The starting design is an 81-residue helical minibinder, modelled against a DUF6388 family protein from Enterobacteriaceae. Its first and third helices lie along a largely helical face of the target, while the short second helix reaches a neighbouring patch.

Target sequence: MKTRKQCFEDARQLFISSNQVFIENIQNDAKSIASILGITEDDFINEEVNKAFMKHLDTLPGNSTVRIIEMMAPDEATKKALLLEYYQEISSVLGIPFETYLKENHITL

Starting binder sequence: MSIPRIRLKALFAPFIKQFREDYRQYLNDSQRFFNEFYFDPDFDRGNGRPQYYRYRYRGYAFDLPLAFLRLYVRLRRRVRR

Structure prediction before any mutation:
């Protein structure tokens, strides 16, 4: 079954493929900048791409993780399973019952 | 006076060294967060992990210095033609 991490990676790859001019501009400067920074070209490029992807996620309406699951899940059953997993993780970290988290945040599965 | 051309790199070396160290620390922290947190930026907004939000904000703070560095690199490339 597709995982939440796989959904994030698929969304990241879609962002890369949709923004190739931006990626190419980073690549053109990367050798010189990475040399000045004392890091590898690949580390520099990957971090700049990840920052740009995170900025892109900030433009999405609502919760970015929920939005990514909605866009990248292959079917309704997988979408609901991933949303359930995500909300259970949040409620566990917060130390409150799962059903209480759903009620207080007006979430219907 | 005739020395400044030869030693310009040495004049800026302390700033470059500090910037390298700061960026390497940021890069290591960022890679750790992405590997451990399943790439979930909204978790911290909902009372989850505030340290991820702080690292994300740090990354954006490098954008202006990196923009100047990219300009410098591009201008240097034109001058050397």
């Amino acid at each position: 079954m597709k995982t939440r991490k796989q959904c994030f990676e698929d969304a990241r790859q879609l962002f890369i493929s949709s923004n190739q001019v931006f990626i190419e501009n980073i690549q053109n400067d990367a050798k010189s900048i990475a040399s000045i920074l004392g890091i590898t070209e690949d580390d520099f490029i990957n971090e700049e791409v990840n920052k740009a992807f995170m900025k892109h996620l900030d433009t999405l309406p609502g919760n970015s993780t929920v939005r990514i699951i909605e866009m990248m899940a292959p079917d309704e059953a997988t979408k609901k399973a991933l949303l359930l997993e995500y909300y259970q993780e949040i409620s566990s970290v917060l130390g409150i019952p799962f059903e209480t988290y759903l009620k207080e945040n007006h979430i219907t599965l | 006076m005739s020395i400044p051309r030869i030693r310009l790199k040495a004049l800026f070396a302390p700033f470059i060294k500090q910037f390298r160290e700061d960026y390497r620390q940021y890069l290591n922290d960022s890679q750790r967060f992405f590997n451990e947190f399943y790439f979930d930026p909204d978790f911290d907004r909902g009372n989850g992990r505030p340290q991820y939000y702080r690292y994300r904000y740090r990354g954006y703070a490098f954008d202006l210095p990196l923009a100047f560095l990219r300009l410098y690199v591009r201008l240097r490339r034109r001058v050397r033609r």

Binder Phe19, Tyr23, Leu66 and Leu69 cover a hydrophobic surface formed by target Ile33, Ile36, Leu37, Ile39 and Phe44. Binder Arg70, Arg74 and Arg77 form salt bridges with target Asp29, and binder Phe39 rests against target Phe8. All structures and binding changes here are computed predictions for each variant, not measurements. Each round mutates the parent sequence, meaning the best design so far.

In round 1, Tyr26Trp + Phe34Met + Leu69Val is predicted to leave the binder about as potent as the parent sequence. Met34 still lies against target Asn50 and Met54, and Val69 against target Ile33 and Ile36. Trp26 keeps contact with target Glu47 but loses the tyrosine's hydrogen bond. These sites seem to tolerate some exchange of hydrophobic side chains. The mutations are not carried forward.

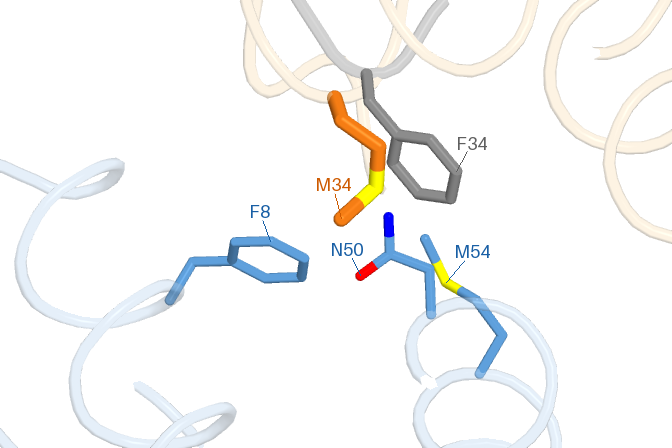
Phe34Met beside target Phe8, Asn50 and Met54, with the old side chain gray, the new one orange and target residues blue. Here and below, any dashes link polar atoms that lie close in one sampled model; the description keeps to bonds found in a majority of the models.

In round 2, Phe39Leu + Arg45Val + Tyr53Arg yields a tighter predicted binder. Where Phe39 met only target Phe8, Leu39 also lies against target Arg4 and makes a backbone hydrogen bond to it. Val45 grazes target Ile90, whereas Arg45 had no stable partner, and binder position 53 stays out of contact. Nearby, binder Tyr38 gains target Leu57, and binder Pro41 gains target Tyr86 and Glu89, although binder Asp40 and Asp42 give up contacts. The smaller side chains may let this region settle differently, but no single mutation can be credited. All three enter the parent sequence.

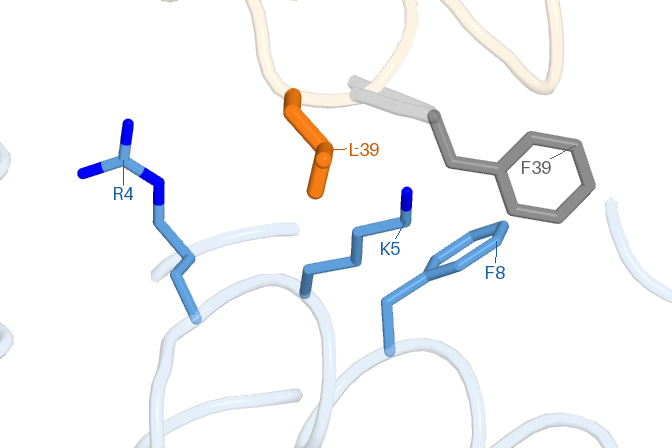
Phe39Leu near target Arg4, Lys5 and Phe8, with the old binder laid onto the new pose.

If Leu39Met + Asp42Glu + Leu66Tyr is made, as in round 3, binding is expected to be far poorer. Met39 extends to target Thr65 and Ile68 but loses the backbone bond to target Arg4. Glu42, like the aspartate, only brushes target Val93. Tyr66 stays on target Phe44 and adds a hydrogen bond to target Glu48, while binder Tyr60 loses its bond to target Asp58. The added contacts may come at the expense of the helices' fit.

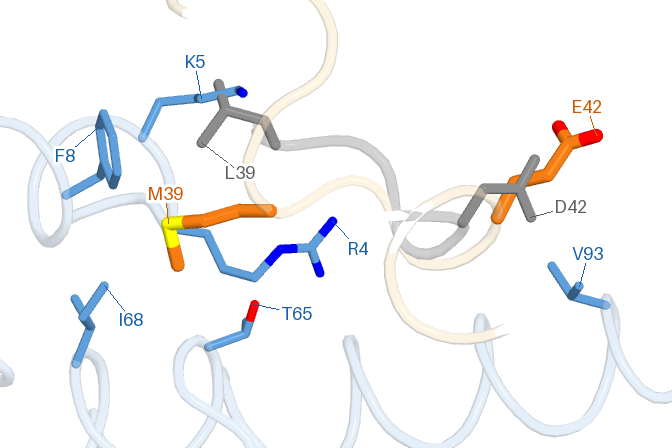
Leu39Met + Asp42Glu with target Arg4, Phe8, Thr65, Ile68 and Val93.

In round 4, Tyr23Leu + Leu39Trp + Leu69Val is predicted to render the binder far less potent. The variant cannot be placed reliably on the target, so its contacts are unknown. Since Val69 was tolerated in round 1, suspicion falls on removing the Tyr23 ring from target Leu37 and Ile39, or on putting a bulky tryptophan beside target Arg4 and Phe8.

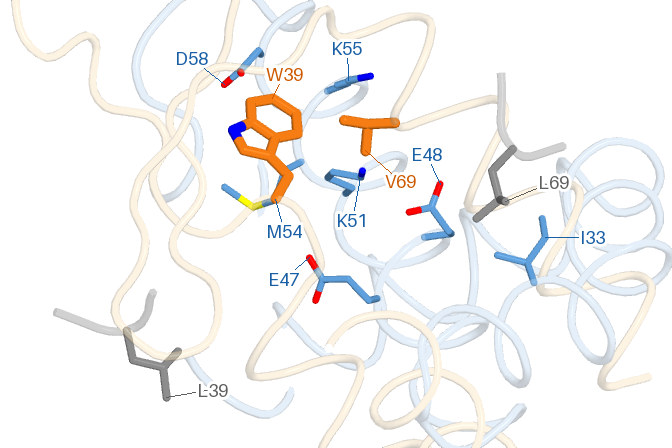
Leu39Trp + Leu69Val laid onto the earlier design's pose, with target residues including Ile33, Glu47, Lys51 and Met54.

In round 5, Arg20Lys + Tyr23Met + Leu69His yields a much looser binder in the prediction, again without a trustworthy placement. In the parent sequence, all three residues touch target Leu37, and binder Arg20 also hydrogen-bonds to the backbone of target Ile36. Changing them together, with a polar histidine among the replacements, probably disrupts the cover over this hydrophobic patch.

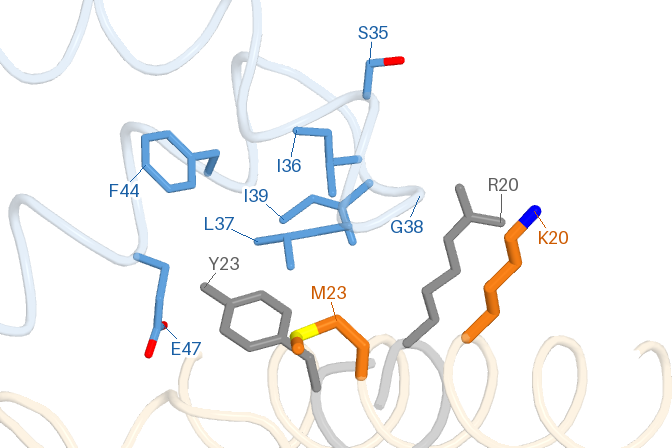
Arg20Lys + Tyr23Met with target Ile36, Leu37, Ile39 and Phe44.

If Leu27Thr + Pro41Leu + Arg74His is made in round 6, predicted binding is poorer. The shorter Thr27 retains target Glu47 but no longer reaches target Ile39 or Asp43. Leu41 leaves the proline's seat on target Tyr86, Glu89 and Ile90, and His74 loses the salt bridge to target Asp29. Three separate regions shed contacts, and any could account for the decline.

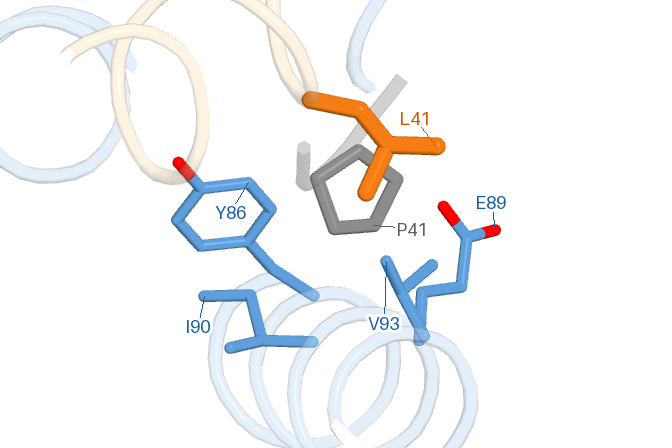
Pro41Leu beside target Tyr86, Glu89, Ile90 and Val93.

In round 7, Arg20Glu + Leu39Tyr + Arg74Asp is expected to make the binder less potent. Glu20 cannot donate the arginine's hydrogen bond to the backbone of target Ile36. Tyr39 keeps target Phe8 but trades target Arg4 for Asn50. Asp74 puts a negative charge beside target Asp29, presumably turning attraction into repulsion.

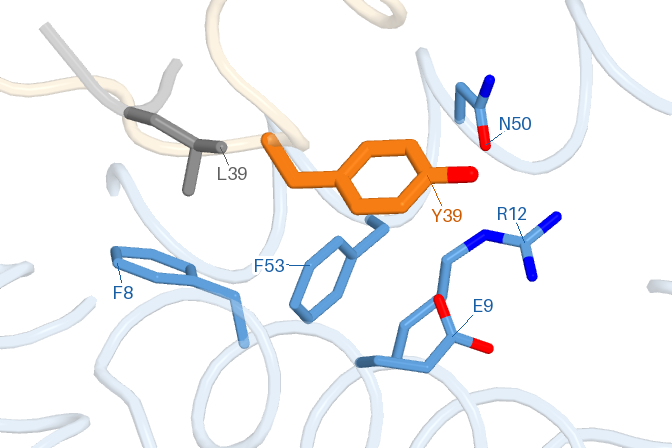
Leu39Tyr near target Phe8, Arg12 and Asn50, with the old binder laid onto the new pose.

In round 8, Arg20Asn + Tyr23Phe + Arg74Leu gives a far looser modelled binder. Asn20 and Phe23 both remain on target Leu37, but they lose target Ile36 and Ile39, respectively. Leu74 has no charge to offer target Asp29 and falls out of contact. Phenylalanine lacks only tyrosine's hydroxyl, which may therefore matter, although the accompanying mutations prevent a firm conclusion.

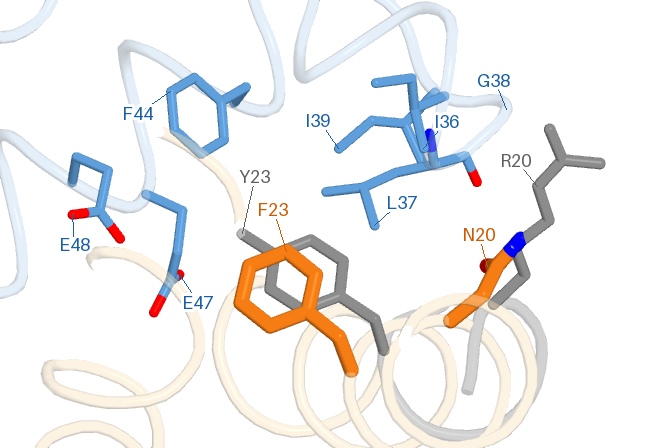
Arg20Asn + Tyr23Phe with target Ile36, Leu37, Ile39, Phe44 and Glu48.

If Arg20Phe + Asp44Leu + Arg74Val is made in round 9, binding is computed to be poorer. Phe20 preserves the packing against target Ile36 and Leu37, without the backbone hydrogen bond. Leu44 forfeits the aspartate's hydrogen bonds to target Thr65 and Tyr86, and Val74 merely skims target Asp29. Hydrophobic side chains appear to be inadequate substitutes for this set of polar interactions.

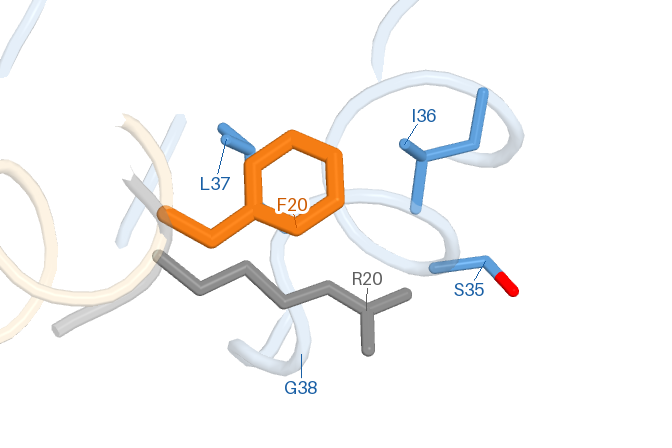
Arg20Phe beside target Ser35, Ile36, Leu37 and Gly38.

In round 10, Asn35Tyr + Tyr52Lys + Arg56Lys is predicted to render the binder more potent. Asn35 had no lasting contact, but Tyr35 sets its ring against target Phe8 and hydrogen-bonds to target Glu9, plausibly suiting a site where an aromatic residue adjoins an acid. Lys56 preserves the salt bridge to target Asp58 and adds packing against target Met54. Binder position 52 is out of contact in both parent and variant. Elsewhere, binder Tyr23 gains target Phe44 and a hydrogen bond to target Glu48, and binder Tyr38 gains target Ser64. The contributions cannot be separated, and all three mutations join the parent sequence.

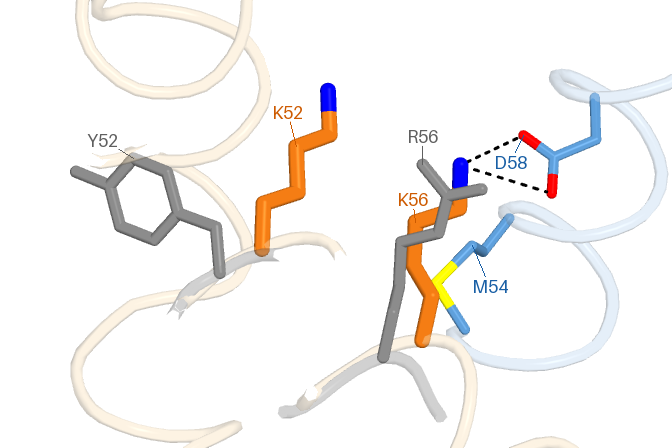
Tyr52Lys + Arg56Lys with target Met54 and Asp58.

In round 11, Tyr26Trp + Tyr38Leu + Pro65Lys, applied to the new parent sequence, yields a looser predicted binder. Trp26 maintains the interactions with target Glu47, and binder position 65 remains unengaged. Leu38 holds target Phe8 and picks up target Met54, but abandons target Leu57, Ser64 and the backbone bond to Thr65. Binder Val45 also loses target Ile90 and Val93, suggesting that the tyrosine at 38 may help seat the second helix.

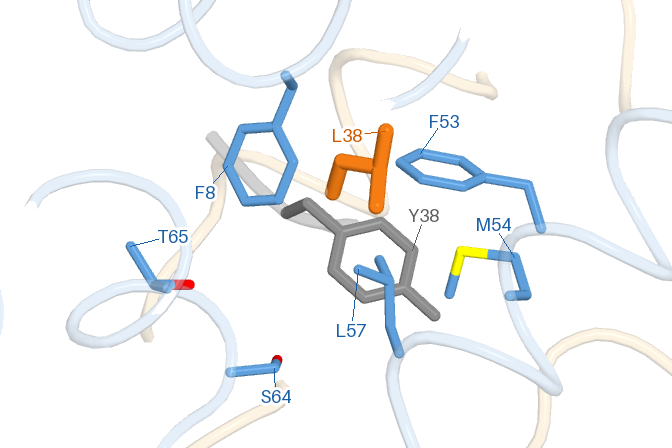
Tyr38Leu among target Phe8, Met54, Leu57, Ser64 and Thr65.

If Tyr38Met + Leu39Phe + Lys56Ala is made in round 12, the expected binding is poorer. Met38 still reaches target Phe8 and Leu57 but loses target Ser64 and Thr65. Restoring Phe39 removes the backbone bond to target Arg4, and Ala56 cannot form the salt bridge to target Asp58. Much of the hydrophobic contact survives, so the missing polar links are a plausible cause.

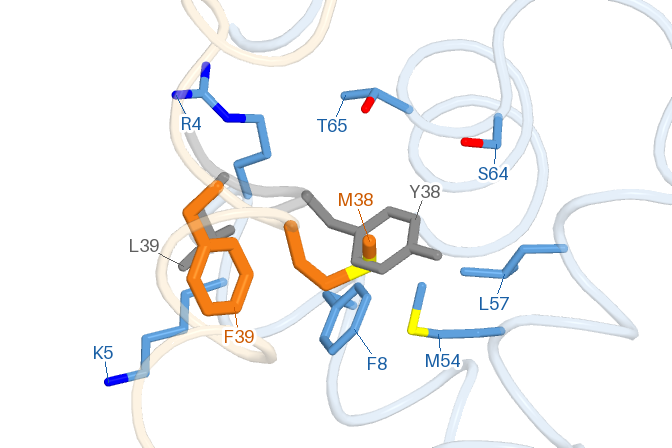
Tyr38Met + Leu39Phe with target Arg4, Lys5, Phe8, Leu57 and Thr65.

In round 13, Phe19Trp + Phe34Glu + Leu66His is computed to make the binder far less potent. Trp19 loses the phenylalanine's hold on target Leu37, and His66 only grazes target Phe44, where leucine packed. Glu34 hydrogen-bonds to target Asn50 but leaves target Phe8. Binder Tyr23 also disengages from target Phe44 and Glu48. The new hydrogen bond apparently cannot repay so much lost hydrophobic packing.

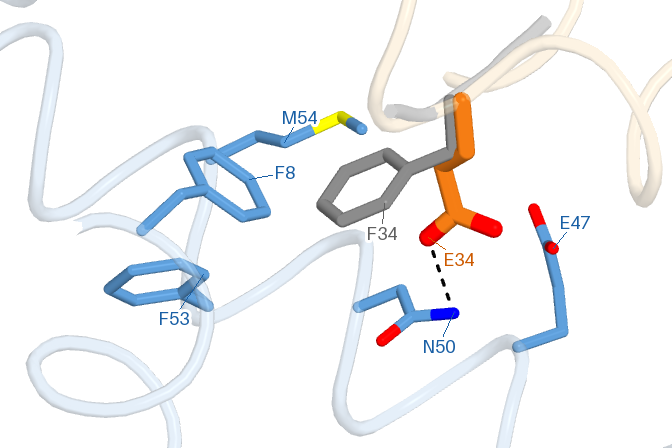
Phe34Glu beside target Phe8, Asn50 and Met54.

In round 14, Ile16Leu + Tyr23Arg + Arg74Asn yields a much looser predicted binder, with no dependable arrangement on the target. Binder Ile16 was only marginally in touch with target Ile36, so the other mutations are likelier causes. Arg23 brings a charge to a position that packed against target Leu37, Ile39 and Phe44, while Asn74 removes a charge that paired with target Asp29.

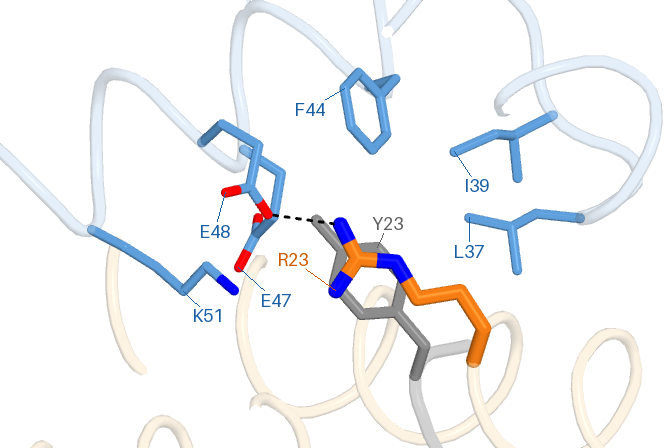
Tyr23Arg with target Leu37, Ile39, Phe44 and Glu48.

If Phe19Leu + Phe34Ser + Arg74Gly is made in round 15, modelled binding is far poorer. Leu19 still meets target Leu37, but Ser34 loses target Phe8 and Asn50, and Gly74 loses target Asp29. The binder shifts on the target, and its Tyr35 no longer bonds to target Glu9. Taken with methionine in round 1 and glutamate in round 13, this suggests that binder position 34 needs hydrophobic bulk.

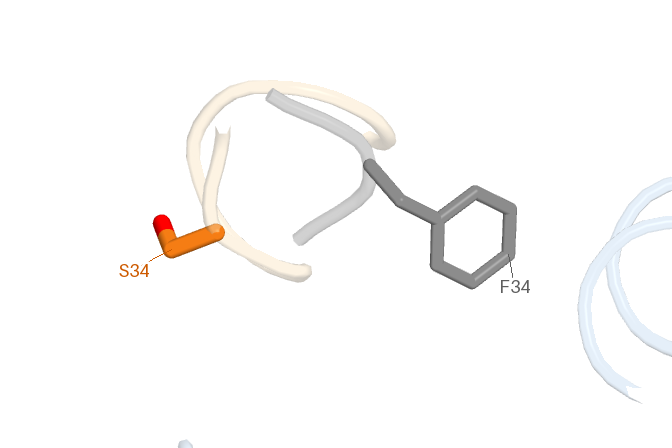
Phe34Ser with the old binder laid onto the new pose and no target residue close enough to draw.

In round 16, Pro41Arg + Leu66Gln + Arg70Tyr is expected to leave the binder much less potent. Arg41 vacates the patch at target Tyr86, Glu89 and Ile90. Gln66 exchanges packing against target Phe44 for hydrogen bonds to target Glu48 and Lys51, and Tyr70 touches target Asp29 and Ile33 without the former salt bridge. As in rounds 3 and 13, a more polar residue at binder position 66 accompanies a large decline, hinting that leucine suits it better.

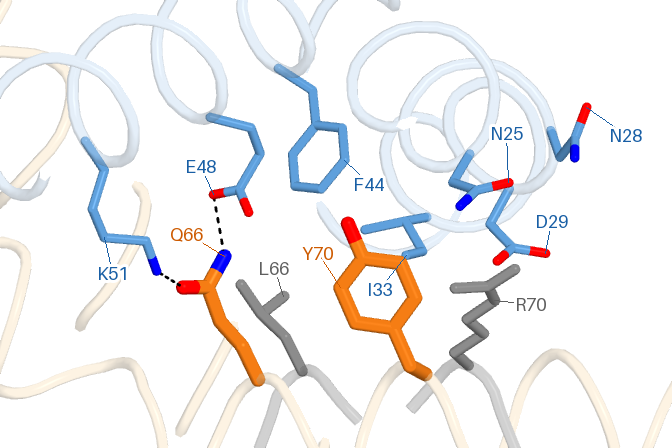
Leu66Gln + Arg70Tyr with target Asp29, Ile33, Phe44, Glu48 and Lys51.

In round 17, Tyr23His + Lys56Asn + Arg76Glu gives a far looser computed binder. The smaller His23 ring retains target Leu37 but loses target Ile39, Phe44 and Glu48. Asn56 drops the salt bridge to target Asp58 and scarcely reaches target Met54. Glu76 gives up only glancing contacts with target Ser32 and Ile36, so the first two mutations probably matter more.

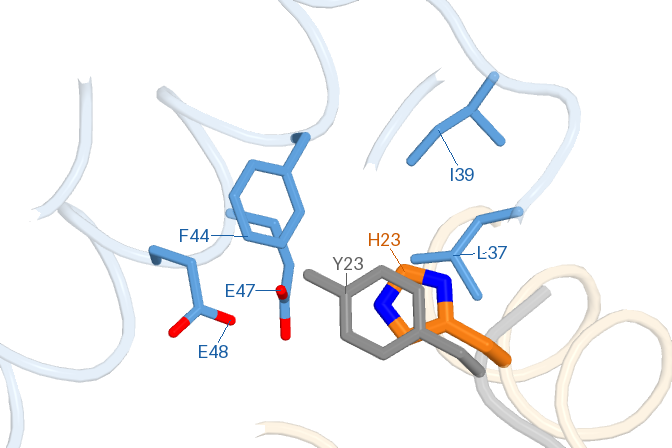
Tyr23His beside target Leu37, Ile39, Phe44 and Glu48.

If Leu39Lys + Val73Thr + Arg77Gly is made in round 18, binding is predicted to be far poorer. Lys39 loses the leucine's packing against target Arg4 and Lys5 along with its backbone bond, perhaps because like charges repel. Thr73 stays against target Ser32, but Gly77 removes a salt bridge to target Asp29. The parent sequence is retained.

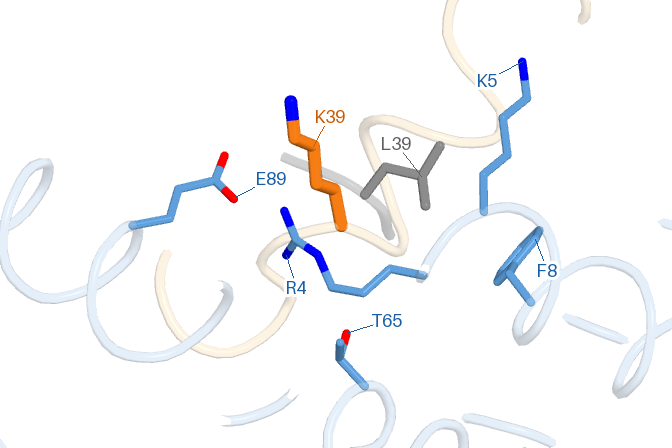
Leu39Lys with target Arg4, Lys5, Phe8 and Glu89.

The best design overall is that of round 10, which carries Asn35Tyr + Phe39Leu + Arg45Val + Tyr52Lys + Tyr53Arg + Arg56Lys. It is predicted to bind far better than the starting design, and its interface is modelled with confidence.

Final binder sequence: MSIPRIRLKALFAPFIKQFREDYRQYLNDSQRFFYEFYLDPDFDVGNGRPQKRRYKYRGYAFDLPLAFLRLYVRLRRRVRR

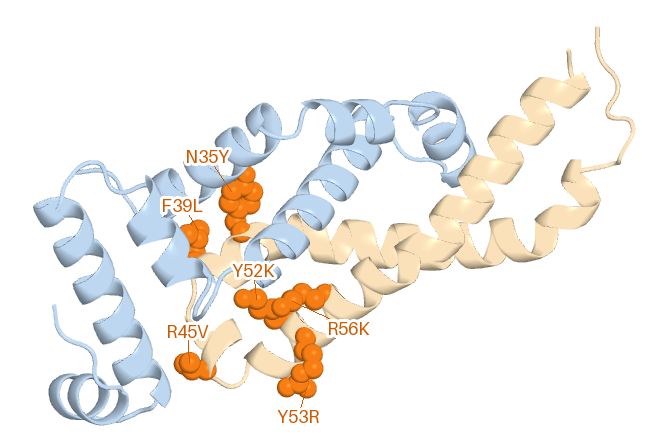
The final complex, with the target pale blue, the binder pale orange and side chains that differ from the start as orange spheres.

Because the mutations come in groups, the preference at any one position is an inference. The predictions favor hydrophobic cover for the surface around target Leu37 and Phe44, supplied by binder Phe19, Tyr23, Leu66 and an aliphatic residue at 69. Tyr23 also bonds to target Glu48, and every variant replacing it or Leu66 fares far worse. Around target Arg4, Phe8 and Glu9, they favor a large hydrophobic residue at binder position 34, tyrosines at 35 and 38, and leucine at 39. Binder Pro41 and Val45 offer compact side chains to target Ile90, while binder Asp44 bonds to target Tyr86.

Around this packing, the predictions favor complementary polar groups: binder Arg70, Arg74 and Arg77 at target Asp29, binder Lys56 across target Met54 and Asp58, and binder Arg20 at the backbone of target Ile36. They disfavor neutralizing or reversing those charges, putting polar side chains at binder positions 34 and 66, and placing aromatic, longer or charged residues at 39, even when the replacement makes new contacts of its own.